User: The target is an MmcQ/YjbR family DNA-binding protein from Weissella: MSSDELMILVEDTIKAKLVYPFNAGNMHSKIIYHVYENERNDKMIAMVYEVKNKVYINLKLTPEHVDQVVEIAGVSRGFHMSKRHWVTIDINNTDVSQAELVKMLHESERLIANF
The starting minibinder is: MREEIIRLLEEILDRARRNGIDPGDRPMASLAQQMLAILRSGGSVSSPRFRKLLSYMDEVADDDDELARRFISEAER

Folding the sequences together gives this model.
């Protein structure tokens, strides 16, 4: 799954606006952070980025759910985010199924909507 | 104080550079660079744009990042 294909999946799963708060005007940036925000409160729901040919997605979960899913291959505590509330998934090197990913996206969307 | 906020932002950027990180390649360093640019152009810590960037900084900073957390605390005062 390419980063573009992952972005299509995210856009098909959650209602969010796509923004680039970390790449404003920097032409020398090697990493593009595709940030999906709640349209009402502007809080981050998901972030898609590619580093060293790996495609990553960051998602917000409850702290209890974070503690559970980091046991899954390819899931880590969030890079660039609070490690208590966020996970990072190496999407092409994980045991997380697409169905599980969709459920996690909905959880992140719900948690942020209730923020 | 504005001067302390600038100093802390500069220290965040210096930390990124010491680790070989281009500010545009890391969310926290990018935010610090943008906030510093606002302040150096005469902008205010209380401005909506600065507060939006500060909110992102609060999201991207780890709980145990003393430097980032000290900056956030100073900027929210």
């Amino acid at each position: 799954m390419s980063s573009d294909e992952l972005m299509i999946l995210v856009e098909d799963t959650i209602k969010a606006k796509l923004v680039y708060p970390f790449n404003a005007g920097n032409m020398h940036s090697k990493i593009i952070y595709h940030v999906y925000e709640n349209e009402r409160n502007d809080k981050m729901i998901a972030m898609v980025y590619e580093v060293k040919n790996k495609v990553y997605i960051n998602l917000k979960l409850t702290p209890e759910h974070v503690d559970q899913v980091v046991e899954i291959a390819g899931v880590s505590r969030g890079f660039h985010m609070s490690k208590r509330h966020w996970v990072t998934i190496d999407i092409n090197n994980t045991d997380v199924s697409q169905a599980e990913l969709v459920k996690m996206l909905h959880e992140s969307e719900r948690l942020i909507a209730n923020f | 104080m504005r001067e302390e906020i600038i100093r802390l932002l500069e220290e965040i950027l210096d930390r990124a550079r010491r680790n070989g990180i281009d500010p545009g390649d890391r969310p926290m360093a990018s935010l610090a660079q943008q906030m510093l640019a606002i302040l150096r152009s005469g902008g205010s810590v209380s401005s909506p744009r600065f507060r939006k960037l500060l909110s992102y900084m609060d999201e991207v900073a780890d709980d145990d990042d003393e430097l980032a957390r000290r900056f956030i605390s100073e900027a929210e005062r």
Where do they meet?

Expert: Mostly on target loops, around Phe22, Tyr33, Met44 and His80, with Glu37 on a strand. The binder uses helices 2 and 3 and their neighbouring loops. All structures and binding changes here are computed predictions, not measurements.

User: The first trial is Tyr56Phe. This helix 3 tyrosine rests against target Pro21, Phe22, Glu37 and Met44, and hydrogen-bonds to Glu37. Would that substitution raise or lower binding?

Expert: Lower it, the prediction says. Phenylalanine keeps the packing but lacks the hydroxyl, so the lost Glu37 bond is the likely cost. Binder Lys52 also loses its salt bridge to target Asp42.

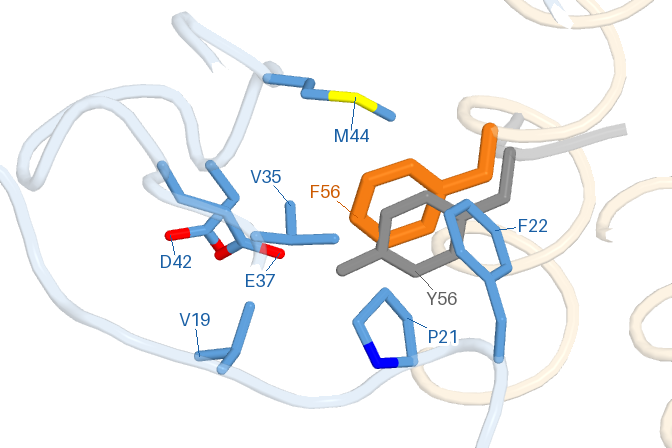
Tyr56Phe near target Pro21, Phe22 and Glu37, with the old side chain gray, the new one orange and target residues blue. Only one of the repeated predictions is pictured each time, with dashes for its possible hydrogen bonds; the text goes by what most predictions agree on, which may be fewer bonds.

User: Leu31, in helix 2, leans on target Phe22. What does Leu31Lys do to complex formation?

Expert: It is predicted to be strongly disfavoured. No reliable bound arrangement emerges, perhaps because a charge suits this hydrophobic spot poorly.

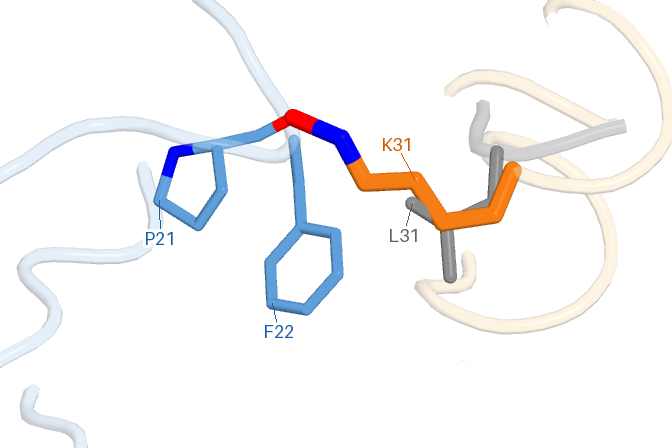
Leu31Lys beside target Pro21 and Phe22.

User: Loop residue Asp25 packs against target Lys30 and bonds to its backbone. Glu59, in helix 3, lies against target Met44. How does Asp25Ser+Glu59Tyr affect the bound state?

Expert: It is greatly destabilised in the model. Ser25 retains a backbone bond to target Tyr33 but lets go of Lys30, while Tyr59 trades Met44 for target Lys43. Either loss could be responsible.

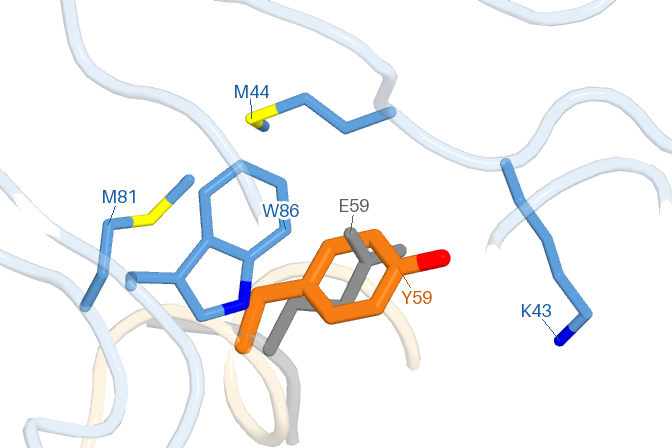
Glu59Tyr near target Lys43 and Met44.

User: Pro27, in helix 2, nestles among target Phe22, Tyr33 and His80. Would Pro27Ala loosen the hold?

Expert: Yes, the predicted hold is far looser. Alanine reaches only Phe22, and binder Asp25 stops packing against Lys30. The proline ring probably both fills this aromatic pocket and steadies the preceding loop.

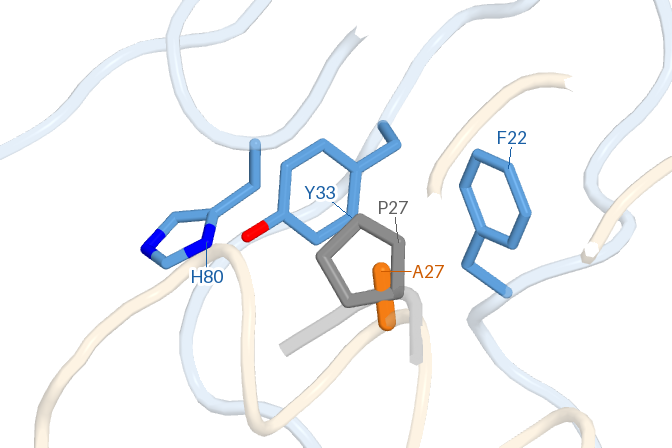
Pro27Ala among target Phe22, Tyr33 and His80.

User: In the binder's loops, Arg26 rests on target His80 and Ala61 grazes target Ser82. Is binding worse or better with Arg26Gln+Ala61Gly?

Expert: Neither; predicted binding is about the same, so the pair is not kept. Gln26 only brushes His80. Binder Lys52 loses its bridge to target Glu37, but binder Asp63 gains a bond to Ser82, so losses and gains may cancel.

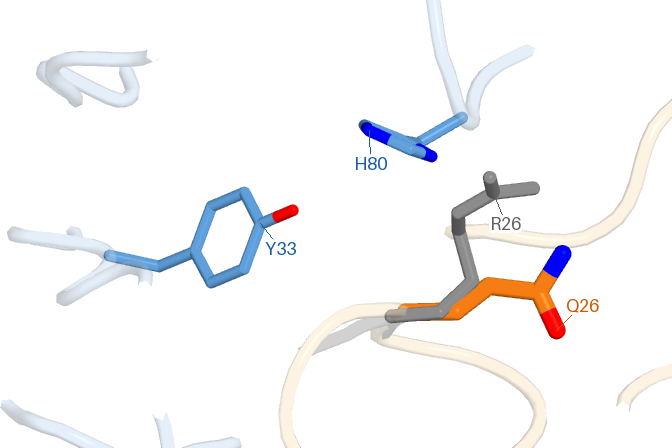
Arg26Gln near target Tyr33 and His80.

User: Asp25 holds target Lys30, and Tyr56 bonds to target Glu37. Is binding better after Asp25Tyr+Tyr56Met, or not?

Expert: Not; it is predicted to be worse. Tyr25 finds no lasting contact, and binder Gly24 loses its backbone bond to target Ser29. Met56 keeps the hydrophobic packing but misses Glu37. Both substitutions remove polar anchors, so both may contribute.

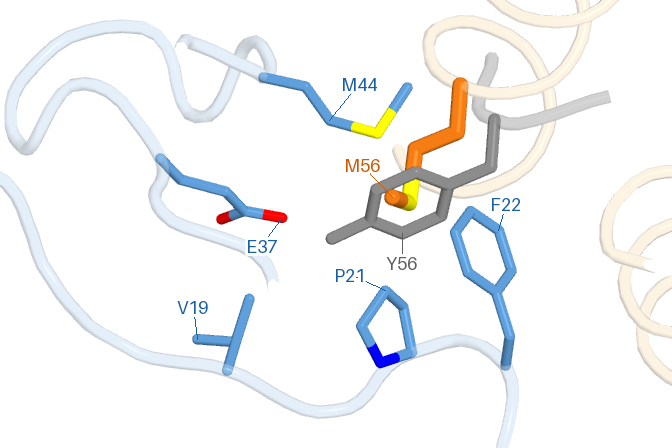
Tyr56Met near target Pro21, Phe22, Glu37 and Met44.

User: Glu76, in helix 4, has no stable contact with the target. Would Glu76Arg raise or lower binding?

Expert: Raise it, by the prediction, and this becomes the working design. Arg76 makes no stable contact either. The bond to target Ser82 passes from binder Glu59 to Asp63, but the contacts do not clearly explain the gain.

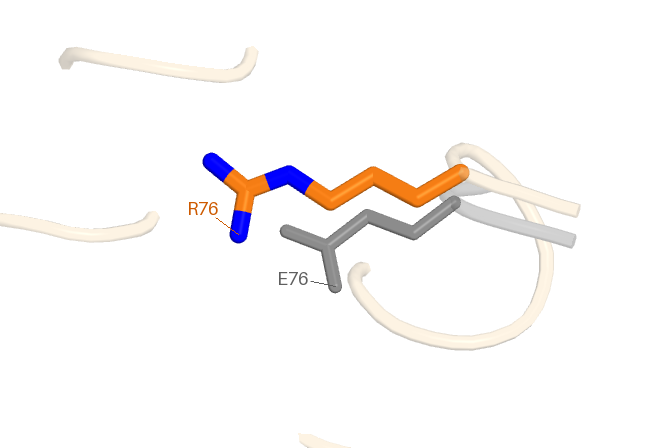
Glu76Arg, with no target residue near enough to draw.

User: Pro27 occupies the target's aromatic pocket, and Ser55, in helix 3, skims target Lys43. What is the forecast for complex formation with Pro27Thr+Ser55Val?

Expert: It is predicted to be heavily disfavoured. Thr27 touches the same aromatics and even bonds to the backbone of target His80, while Val55 stays peripheral. Yet binder Asp25 releases Lys30. Losing proline's rigidity may unsettle that loop, though the valine could share the blame.

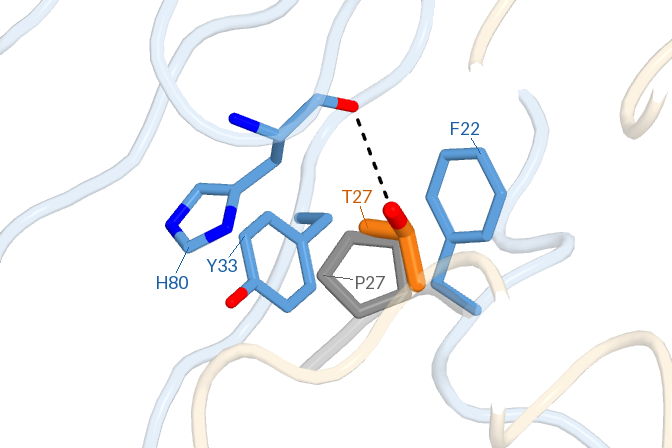
Pro27Thr among target Phe22, Tyr33 and His80.

User: Asp25 sits against target Lys30 and bonds to the backbones of Lys30 and Tyr33. What does Asp25Asn do to the bound state?

Expert: The model has it destabilised. Asparagine preserves both bonds but packs on target Ile31 instead of Lys30. That suggests the negative charge near the lysine matters too.

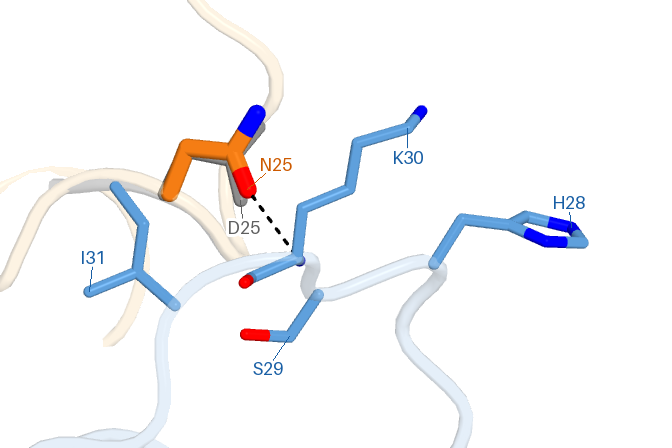
Asp25Asn beside target Ser29, Lys30 and Ile31.

User: Gln34, in helix 2, bonds to the backbone of target Pro21. Lys52, in helix 3, bridges to target Asp42 but lies near the like-charged target Lys17. Does Gln34Lys+Lys52Gln loosen the hold?

Expert: Yes, it is expected to loosen. Lys34 shifts to target Phe22 and the backbone of Ala24, and Gln52 makes no dependable contact. Losing the salt bridge is a plausible cause, but the two effects cannot be separated.

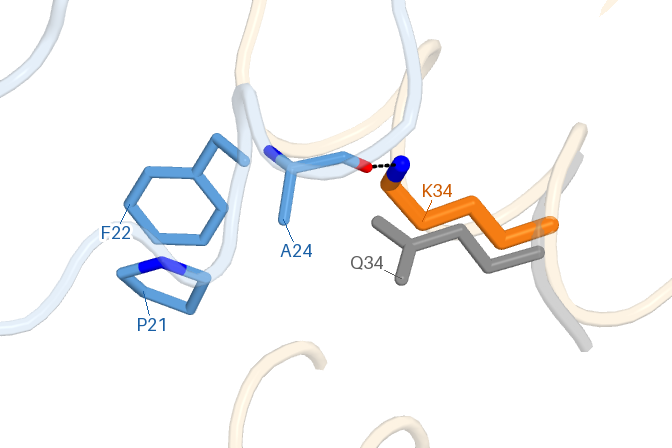
Gln34Lys near target Pro21, Phe22 and Ala24.

User: Loop residue Pro23 has no regular target partner, and Leu31 touches target Phe22. Worse or better with Pro23Leu+Leu31Tyr?

Expert: Much worse, as predicted, with no trustworthy placement of the binder. Tyrosine may be too bulky beside Phe22, or the loop may depend on its proline.

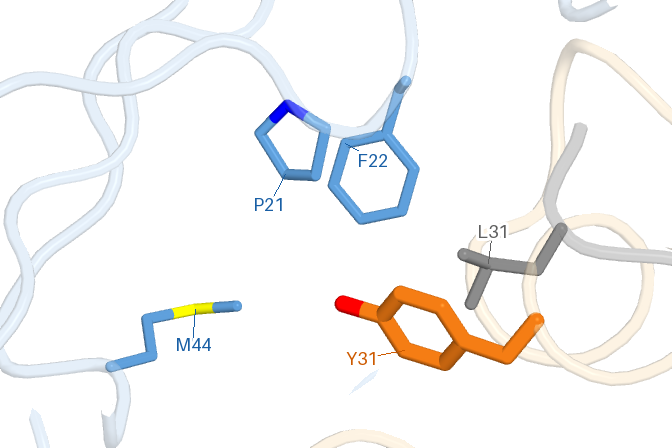
Leu31Tyr near target Pro21, Phe22 and Met44.

User: In the working design, loop residue Asp63 hydrogen-bonds to target Ser82. Is binding better after Asp63Thr?

Expert: No, computed binding is worse. Threonine makes no persistent contact, probably because its short, neutral side chain cannot stand in for the carboxylate.

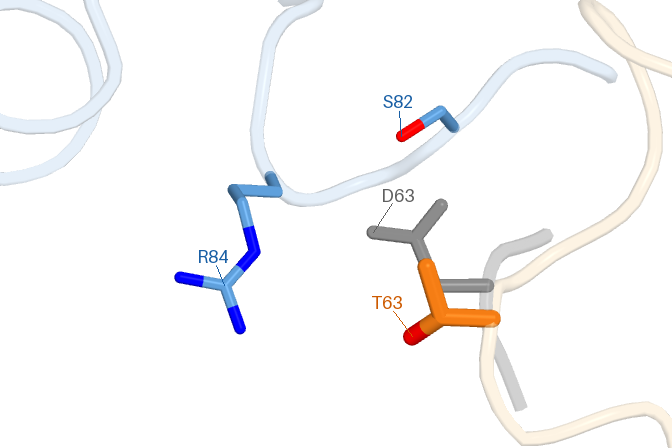
Asp63Thr near target Ser82 and Arg84.

User: Ser30, in helix 2, packs against target Phe22 and bonds to its backbone. Loop residue Asp62 rests on target Lys83. Would Ser30Phe+Asp62Ser raise or lower binding?

Expert: Lower it, according to the model. Phe30 spreads over target Phe22, Asn23 and Ala24 but cannot form serine's bond, and binder Gln34 loses its bond to Pro21. Ser62 hardly reaches Lys83. The added packing apparently fails to cover these losses.

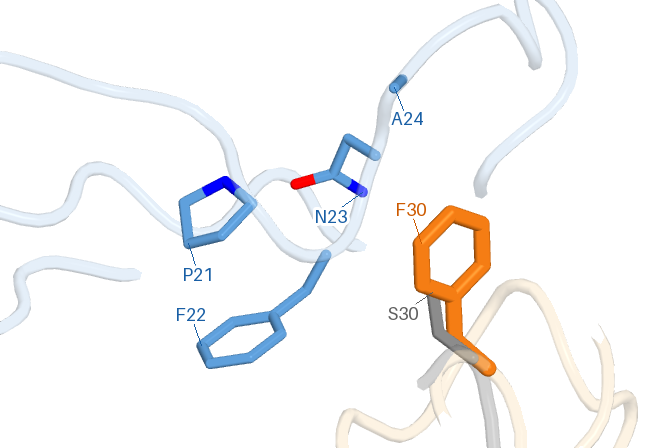
Ser30Phe against target Pro21, Phe22, Asn23 and Ala24.

User: Glu59 now both packs against target Met44 and bonds to its backbone. How does complex formation fare with Glu59His?

Expert: It is predicted to be sharply disfavoured. Like tyrosine earlier, histidine leaves Met44 for target Lys43, and binder Asp63 loses Ser82 as well. A ring seems a poor replacement for the flexible acid here.

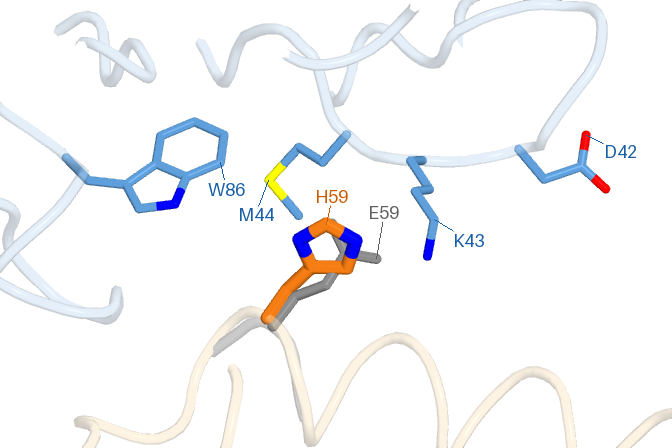
Glu59His near target Lys43 and Met44.

User: Pro27 contacts target Phe22, Tyr33 and His80. What is the impact of Pro27Asn on the bound state?

Expert: It is predicted to be destabilised. Asparagine misses His80 and the binder shifts, picking up target Met27 and Ile31 while its loop releases Ser29 and Lys30. Again, proline appears to keep that loop in position.

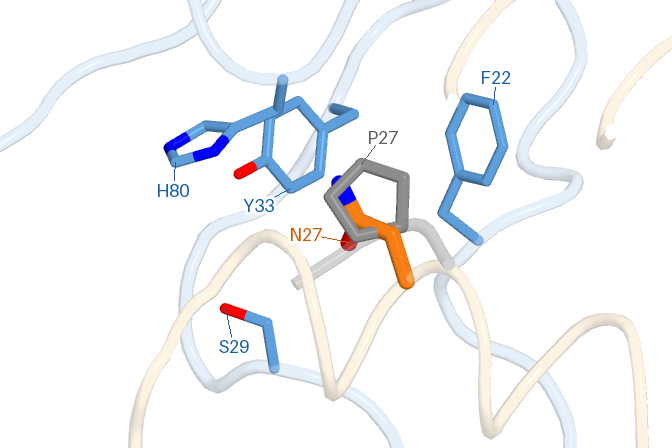
Pro27Asn near target Phe22, Tyr33 and His80.

User: Gln33, in helix 2, has no consistent target contact, and Lys52 pairs with target Asp42. Would Gln33Leu+Lys52Arg loosen the hold?

Expert: No, the modelled hold tightens, and the pair joins the working design. Leu33 adds hydrophobic contact with target Met27. Arg52 forms a salt bridge with target Glu37 and bonds to the backbone of Asp42, as its broad guanidinium group allows. Either or both could explain the gain.

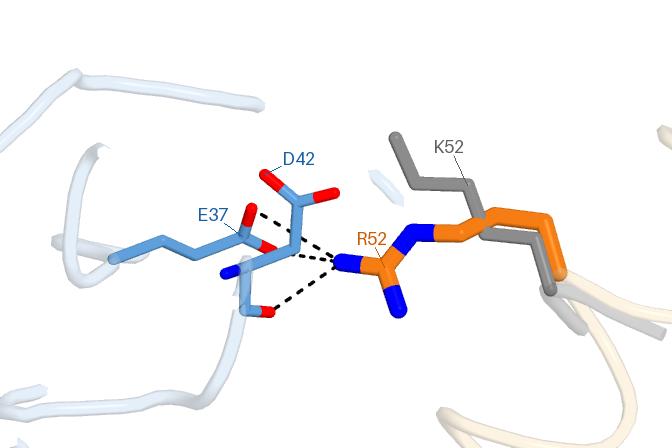
Lys52Arg with target Glu37 and Asp42.

User: Pro27 sits among the target's aromatics, and Glu59 holds target Met44. Is binding worse or better with Pro27Ser+Glu59Ser?

Expert: Far worse in the prediction, which yields no convincing complex. Serine probably supplies neither proline's shape nor glutamate's reach, though their shares are unknown.

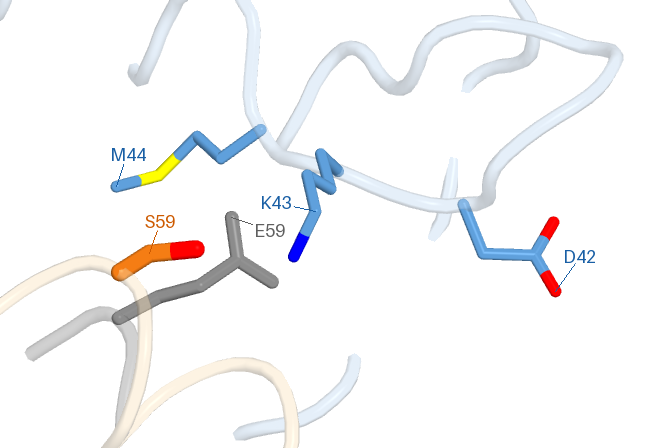
Glu59Ser near target Asp42, Lys43 and Met44.

User: Which design comes out best?

Expert: The one carrying Gln33Leu+Lys52Arg+Glu76Arg, which has a confidently modelled interface and better predicted binding than the start: MREEIIRLLEEILDRARRNGIDPGDRPMASLALQMLAILRSGGSVSSPRFRRLLSYMDEVADDDDELARRFISEARR

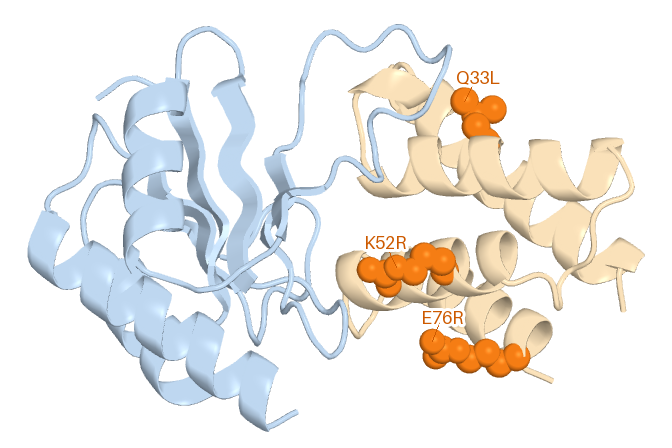
The final complex, with the target pale blue, the binder pale orange and the substituted side chains as orange spheres.

User: What does this target want from a binder?

Expert: The predictions favour hydrophobic packing around target Phe22, supplied by binder Pro27, Leu31, Tyr56 and Val60. Position 27 does best as proline, and position 56 as tyrosine, whose hydroxyl reaches target Glu37.

Around that core they favour acids: binder Asp25 at target Lys30, Glu59 at Met44 and Asp63 at Ser82. Binder Ser30 and Gln34 supply backbone-directed hydrogen bonds, though neither is tested alone. Leu33 against target Met27 and Arg52 beside Glu37 and Asp42 are favoured as a pair, and Arg76 helps for unclear reasons.

They argue against replacing Pro27, putting a charge at 31 or a ring at 59, neutralising those acids, and removing the Tyr56 hydroxyl.